Designing a nanobody against a fungal glutathione S-transferase kappa

The target, glutathione S-transferase kappa from Hypocreales: MPSARIDVYLDFASSFSYIAFADLEANREKLAANGVTIEYHPIFLGGINDASGNKPPWSLPAKAAYLSYDTPRALRRVGLSHLQTPDDLMAFGMTVQPLRAIHYIRAHYPKPVFLAAFHFLIDRFWTAPNRKIGDADVLRQVLLEATETVSGGPKLFTTAQVDEIMDGRAAFKDSLKKETDEALAKGAFGAPWIWATNAKGQEEPFFGSDRFNHVYAFLEIPFQDIAVLAPSKL

The starting nanobody: EVQLVESGGGLVQPGGSLRLSCAASGFTLEDYYMSWVRQAPGKGLEWIGRIGYLDYTKYNPSLKSLVTISRDNSKNTLYLQMNSLRAEDTATYYCARGKEGGTELEYWGQGTTVTVSS

The site is mostly helical. It includes target G46 to A51, M90 to R100 and K173 to L184, with F44 and M94 presented on loops. Numbering runs sequentially along each chain, without an antibody scheme. Every structure and outcome here is computed, and no binding has been measured. Each candidate makes replacements in the running best, initially the starting nanobody.

Candidate 1. Binder Y33 in CDR1 rests on target M94, Y53 in CDR2 on target F44, M94 and V96, and G101 in CDR3 grazes target M90, A91 and M94. What does Y33M+Y53L+G101I do?

Result: Predicted affinity falls. M33 and L53 keep their partners and I101 reaches target D88 and A91, but binder Y56 loses its hydrogen bond to the target K177 backbone and its contact with L184. That indirect loss may contribute.

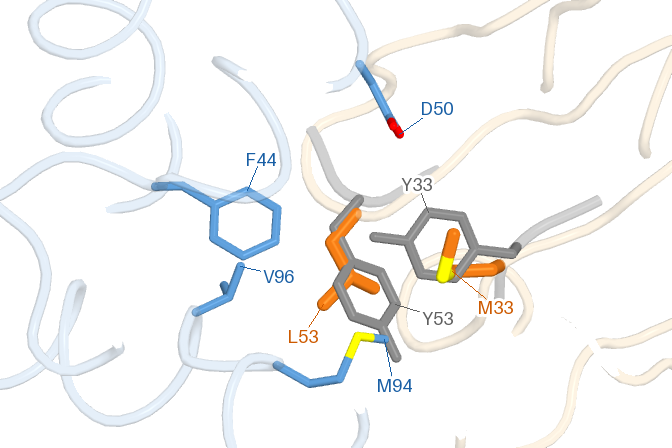
Y53L and Y33M near target F44, D50, M94 and V96, with old side chains gray, new ones orange and target residues blue. Throughout, dashed lines are the polar contacts of just the one model drawn; the text goes by what most predictions agree on, which may be fewer bonds.

Candidate 2. Binder E30 forms a salt bridge with target K173. Binder Y56, in CDR2, lies against target G47, K177, T180 and L184, hydrogen bonding to D181 and the K177 backbone. How does E30L+Y56P fare?

Result: It is predicted to be severely damaging, and no reliable binding pose emerges. Neither new side chain can make the old polar bonds, and proline may also distort CDR2.

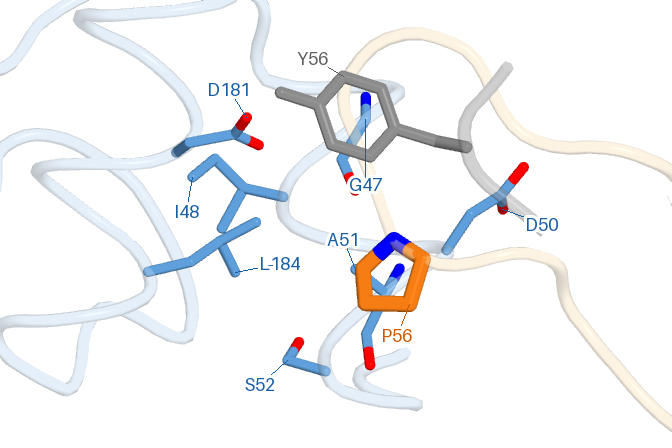
Y56P laid onto the earlier pose, near target G47, D181 and L184.

Candidate 3. What if Y56N+G101F shortens that same tyrosine and puts a ring on the glycine beside target A91?

Result: The candidate underperforms badly in silico and cannot be placed with confidence. Asparagine can hydrogen bond but probably lacks tyrosine's reach, and the bulk of F101 may also interfere.

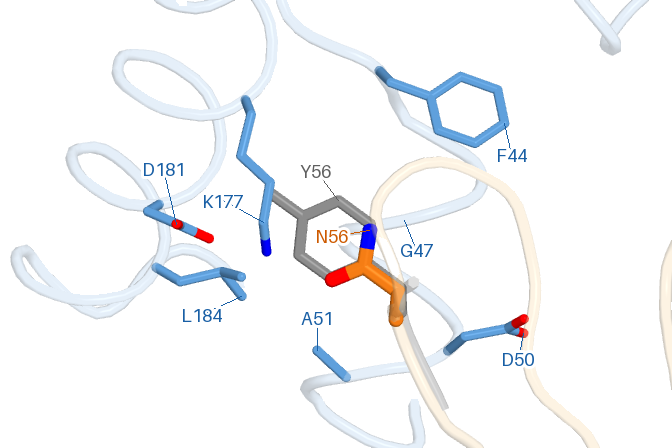
Y56N laid onto the earlier pose, near target K177, D181 and L184.

Candidate 4. Y33M+Y53L+Y56E replaces the tyrosines on target M94 and the one bonded to target D181. What follows?

Result: Predicted affinity falls sharply. The pose shifts, and although L53 keeps its partners, M33 only brushes target D50 and E56 sits close to that same acid. Charge repulsion and lost ring packing plausibly outweigh new salt bridges from binder E30 and D55 to target R100 and K173.

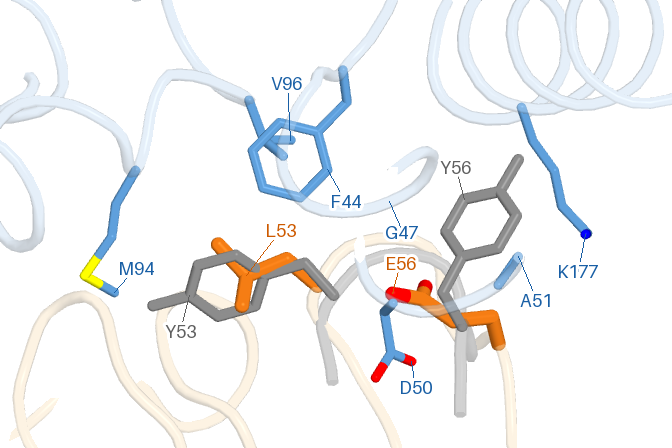
Y56E and Y53L with target F44, D50, M94 and K177.

Candidate 5. Next to binder Y56, T57 lightly touches target D50 and A51. What is the effect of Y56H+T57W?

Result: This is expected to be a much weaker binder, with no dependable pose. Histidine may be too short to stand in for tyrosine, though the large tryptophan could share the blame.

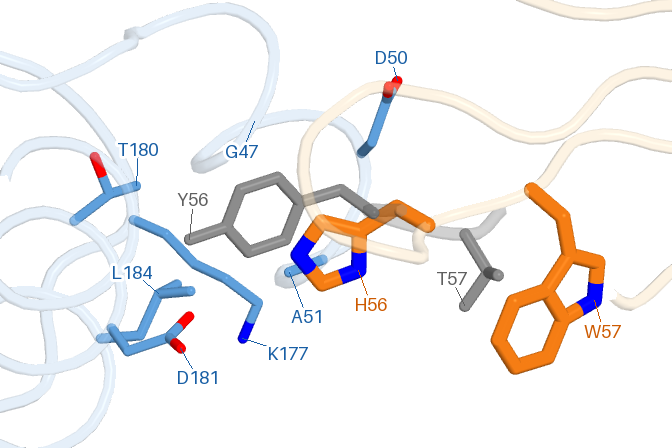
Y56H and T57W with target D50, A51 and D181.

Candidate 6. Binder Y53 covers target F44, M94 and V96, while binder D55 and G102 have no lasting contacts. How does Y53P+D55G+G102S compare?

Result: It is predicted to be tolerated, about level with the running best, and is not kept. P53 holds target M94 and V96, suggesting that a compact ring suffices. Binder E100 now lies near target D135, a possibly repulsive pairing.

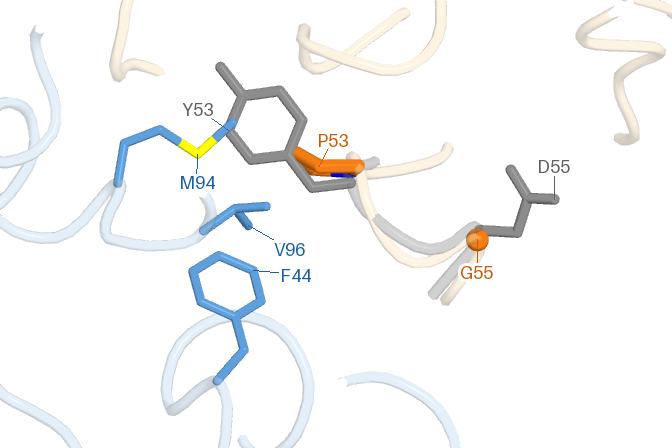
Y53P and D55G with target F44, M94 and V96.

Candidate 7. E30Q+Y53M+T57Y alters the acid paired with target K173, the ring on target V96 and the threonine near target A51. What happens?

Result: The modelled interface deteriorates. M53 preserves the hydrophobic contacts, but Q30 only skims target K173, Y57 finds no steady partner, and binder Y56 loses its backbone hydrogen bond. The missing salt bridge is a likely contributor.

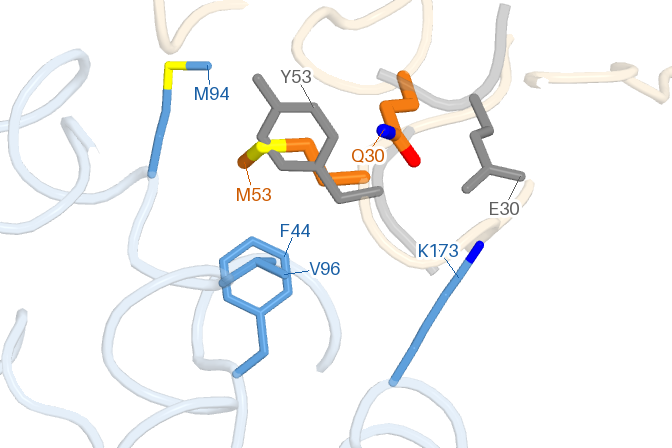
Y53M and E30Q with target F44, M94, V96 and K173.

Candidate 8. Binder L54 nestles among target F44, K173, L176 and K177. What comes of E30Y+L54Y+G101W, which also changes the salt-bridging acid and the glycine near target A91?

Result: Predicted affinity falls steeply, leaving the pose uncertain. Tyrosine may overfill the leucine's space, but this cannot be separated from the lost charge or the added tryptophan.

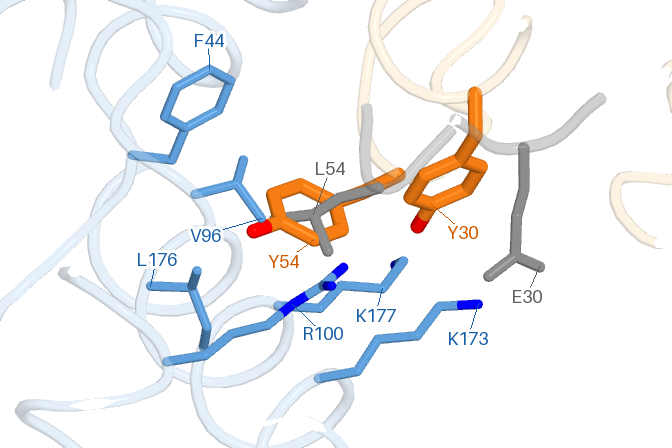
L54Y and E30Y with target F44, K173, L176 and K177.

Candidate 9. How does E30W+Y56M do, putting hydrophobic side chains where the binder bonds to target K173 and D181?

Result: It underperforms by a wide margin in silico, without a trustworthy pose. Hydrophobic bulk apparently cannot make up for the acid and the tyrosine together.

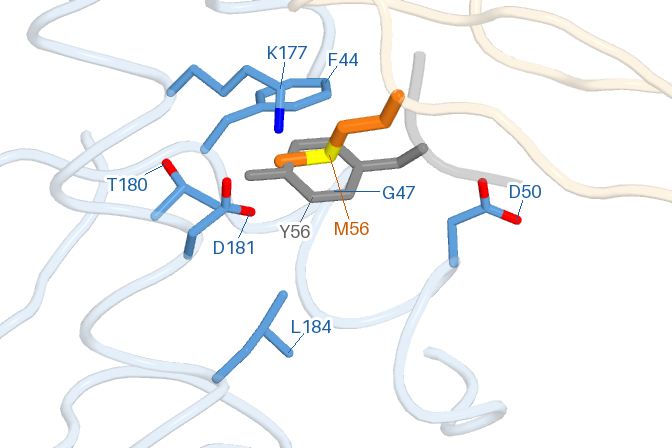
Y56M with target G47, K177, T180 and D181.

Candidate 10. Binder Y53 sits on target F44, M94 and V96, whereas E100 in CDR3 has no steady partner. What does Y53P+E100P bring?

Result: It is predicted to be advantageous and becomes the running best. P53 retains the tyrosine's partners and P100 makes no steady contact, so contacts alone do not explain the gain. The prolines may stiffen their loops, and removing E100 may avoid repulsion from target D135.

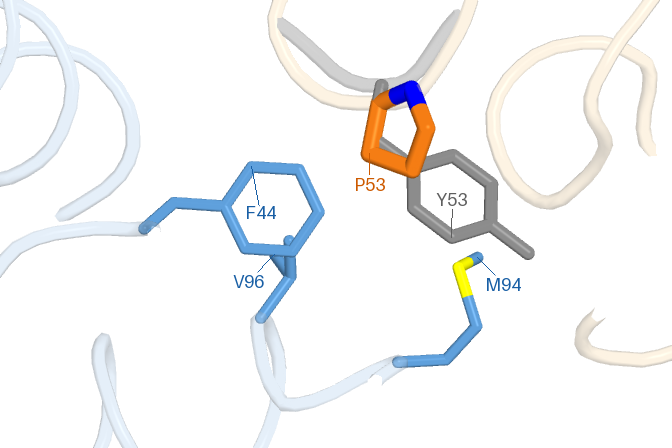
Y53P with target F44, M94 and V96.

Candidate 11. With both prolines carried forward, binder E30 still pairs with target K173, and binder Y33 rests on target M94. What about E30D+Y33N?

Result: A weaker binder is expected. D30 keeps the salt bridge, but N33 hardly reaches target M94, making lost aromatic packing the likelier cause.

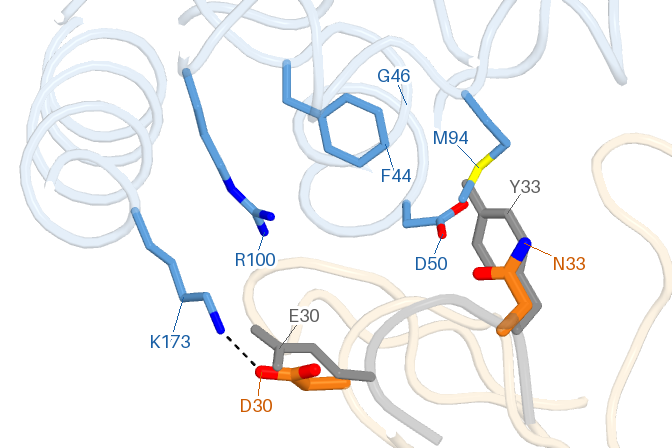
Y33N and E30D with target F44, M94 and K173.

Candidate 12. In CDR2, binder R50 forms a salt bridge with target D50, and binder K58 leans on the same acid. How does Y33I+R50H+K58Y fare, changing both along with the ring on target M94?

Result: The combination is predicted to be highly damaging, and no convincing pose is found. Removing positive charge beside target D50 probably compounds the loss of the ring.

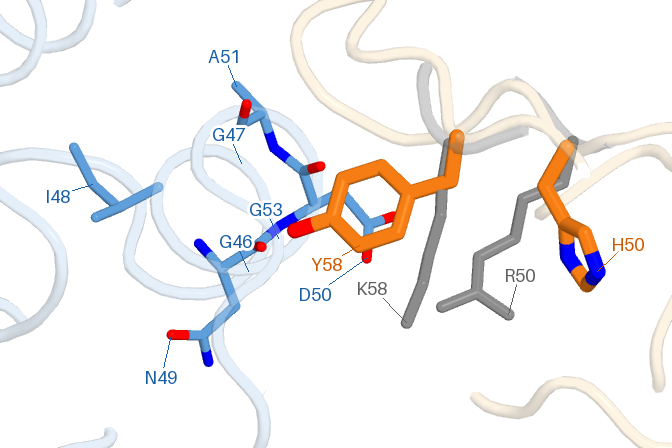
K58Y and R50H laid onto the earlier pose, near target N49, D50 and A51.

Candidate 13. Binder G98 in CDR3 has no stable target contact. What happens when E30D+G98L enlarges it and shortens the acid facing target K173?

Result: Predicted affinity is essentially unchanged, and the running best stays. D30 keeps its salt bridge, binder D31 bonds to target Q97 and R100, and binder Y33 hydrogen bonds to target D50 as binder K58 leaves it. Extra contacts do not guarantee a gain.

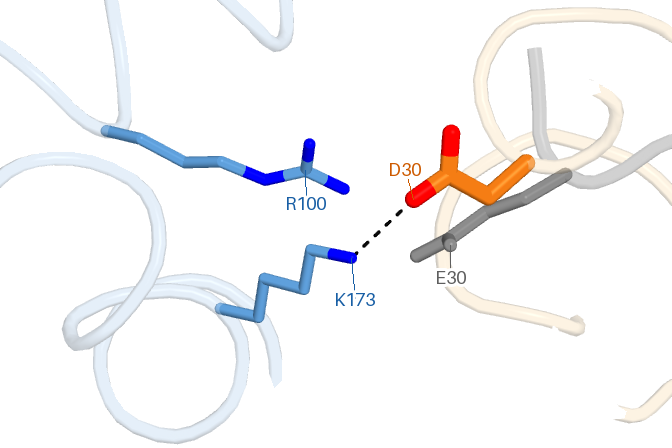
E30D with target R100 and K173.

Candidate 14. Binder D31 grazes target M94, P53 covers target F44, M94 and V96, and T57 brushes target D50 and A51. What does D31Y+P53T+T57H do?

Result: The modelled interface deteriorates greatly. Y31 packs against and hydrogen bonds to target Q97, but T53 loses target F44, H57 has no steady partner, and binder Y33 moves from target M94 toward G46 and D50. Poorer coverage of the hydrophobic patch may be responsible.

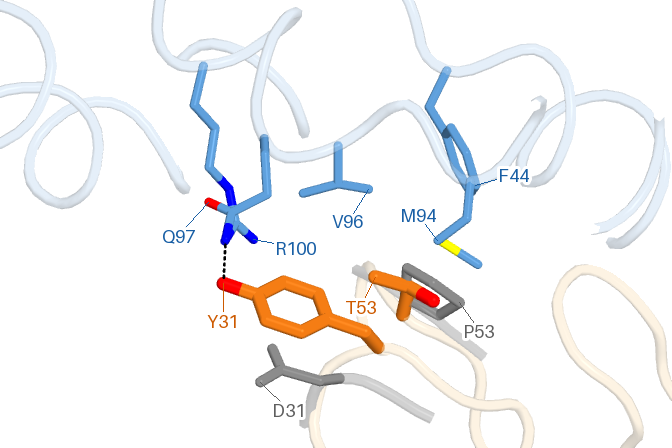
P53T and D31Y with target F44, M94, V96 and Q97.

Candidate 15. E30D+Y33K+Y56L changes the residues touching target K173, M94 and D181, respectively. How does it compare?

Result: It is expected to be a far weaker binder, and its placement is unreliable. Leucine cannot supply the hydrogen bonds of Y56, and lysine probably suits target M94 poorly.

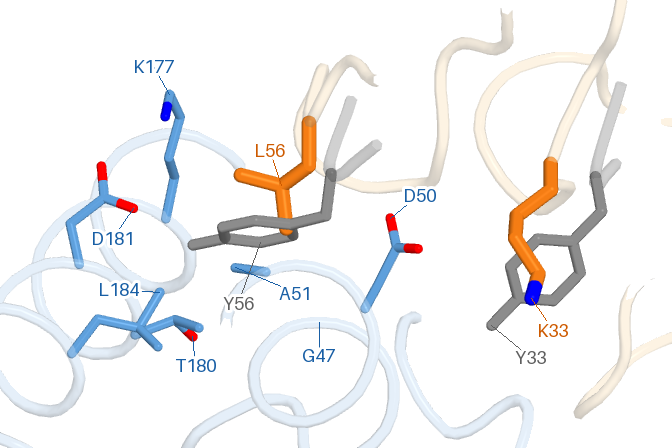
Y56L and Y33K with target D50, K177, D181 and L184.

Candidate 16. Binder E30 pairs with target K173, while binder D55 and G98 lack steady contacts. What is the effect of E30D+D55G+G98L?

Result: It outperforms the running best in silico and is kept. D30 holds target K173 and adds a backbone hydrogen bond to target R100, which also pairs with binder D31. Binder Y33 gains target F44 and D50, while binder K58 lets go of D50. Neither G55 nor L98 makes steady contact. Only D55G distinguishes this from candidate 13, so it tips the balance in this background, perhaps by easing the CDR2 turn.

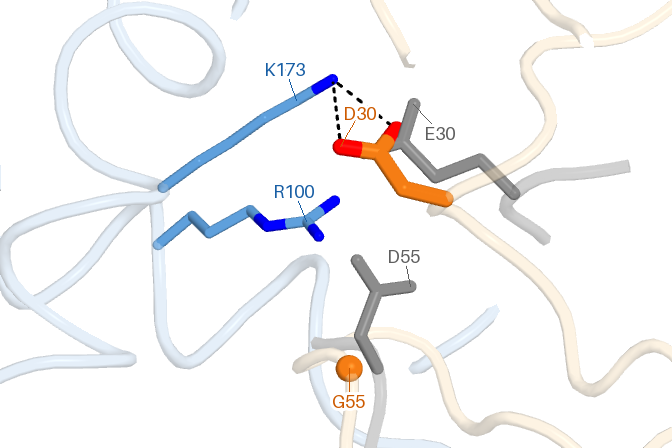
E30D and D55G with target R100 and K173.

The overall best is candidate 16, which carries E30D+Y53P+D55G+G98L+E100P. It has a confidently modelled interface and is expected to be a much stronger binder than the start.

Its sequence: EVQLVESGGGLVQPGGSLRLSCAASGFTLDDYYMSWVRQAPGKGLEWIGRIGPLGYTKYNPSLKSLVTISRDNSKNTLYLQMNSLRAEDTATYYCARLKPGGTELEYWGQGTTVTVSS

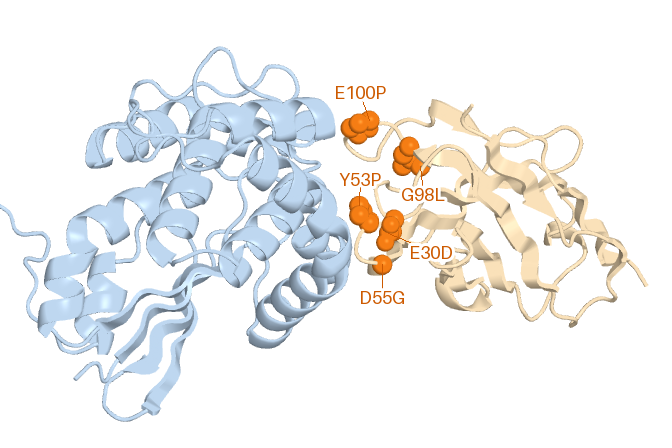
The final complex, with the target pale blue, the binder pale orange and side chains that differ from the start as orange spheres.

For this target, the predictions favor an interface centred on CDR2. Binder Y56 offers a ring to target K177, T180 and L184 and a hydrogen bond to D181. Every candidate replacing it does far worse, although each carries other replacements too. Binder L54 fits against target F44 and L176, while compact P53 and aromatic Y33 cover the target's hydrophobic patch around F44 and M94, joined by P100 on target A91 and M94.

Around this core, the predictions favor complementary charges: acids at binder positions 30 and 31 facing target K173 and R100, and binder R50 facing target D50. Glycine at binder position 55 helps in the final background without steady contact. The predictions argue against placing an acid near target D50, removing the charge at binder position 30 or 50, or giving up the tyrosines at 33 and 56. Bulky residues at binder positions 54, 57 and 101 appear only in losing combinations and warrant caution.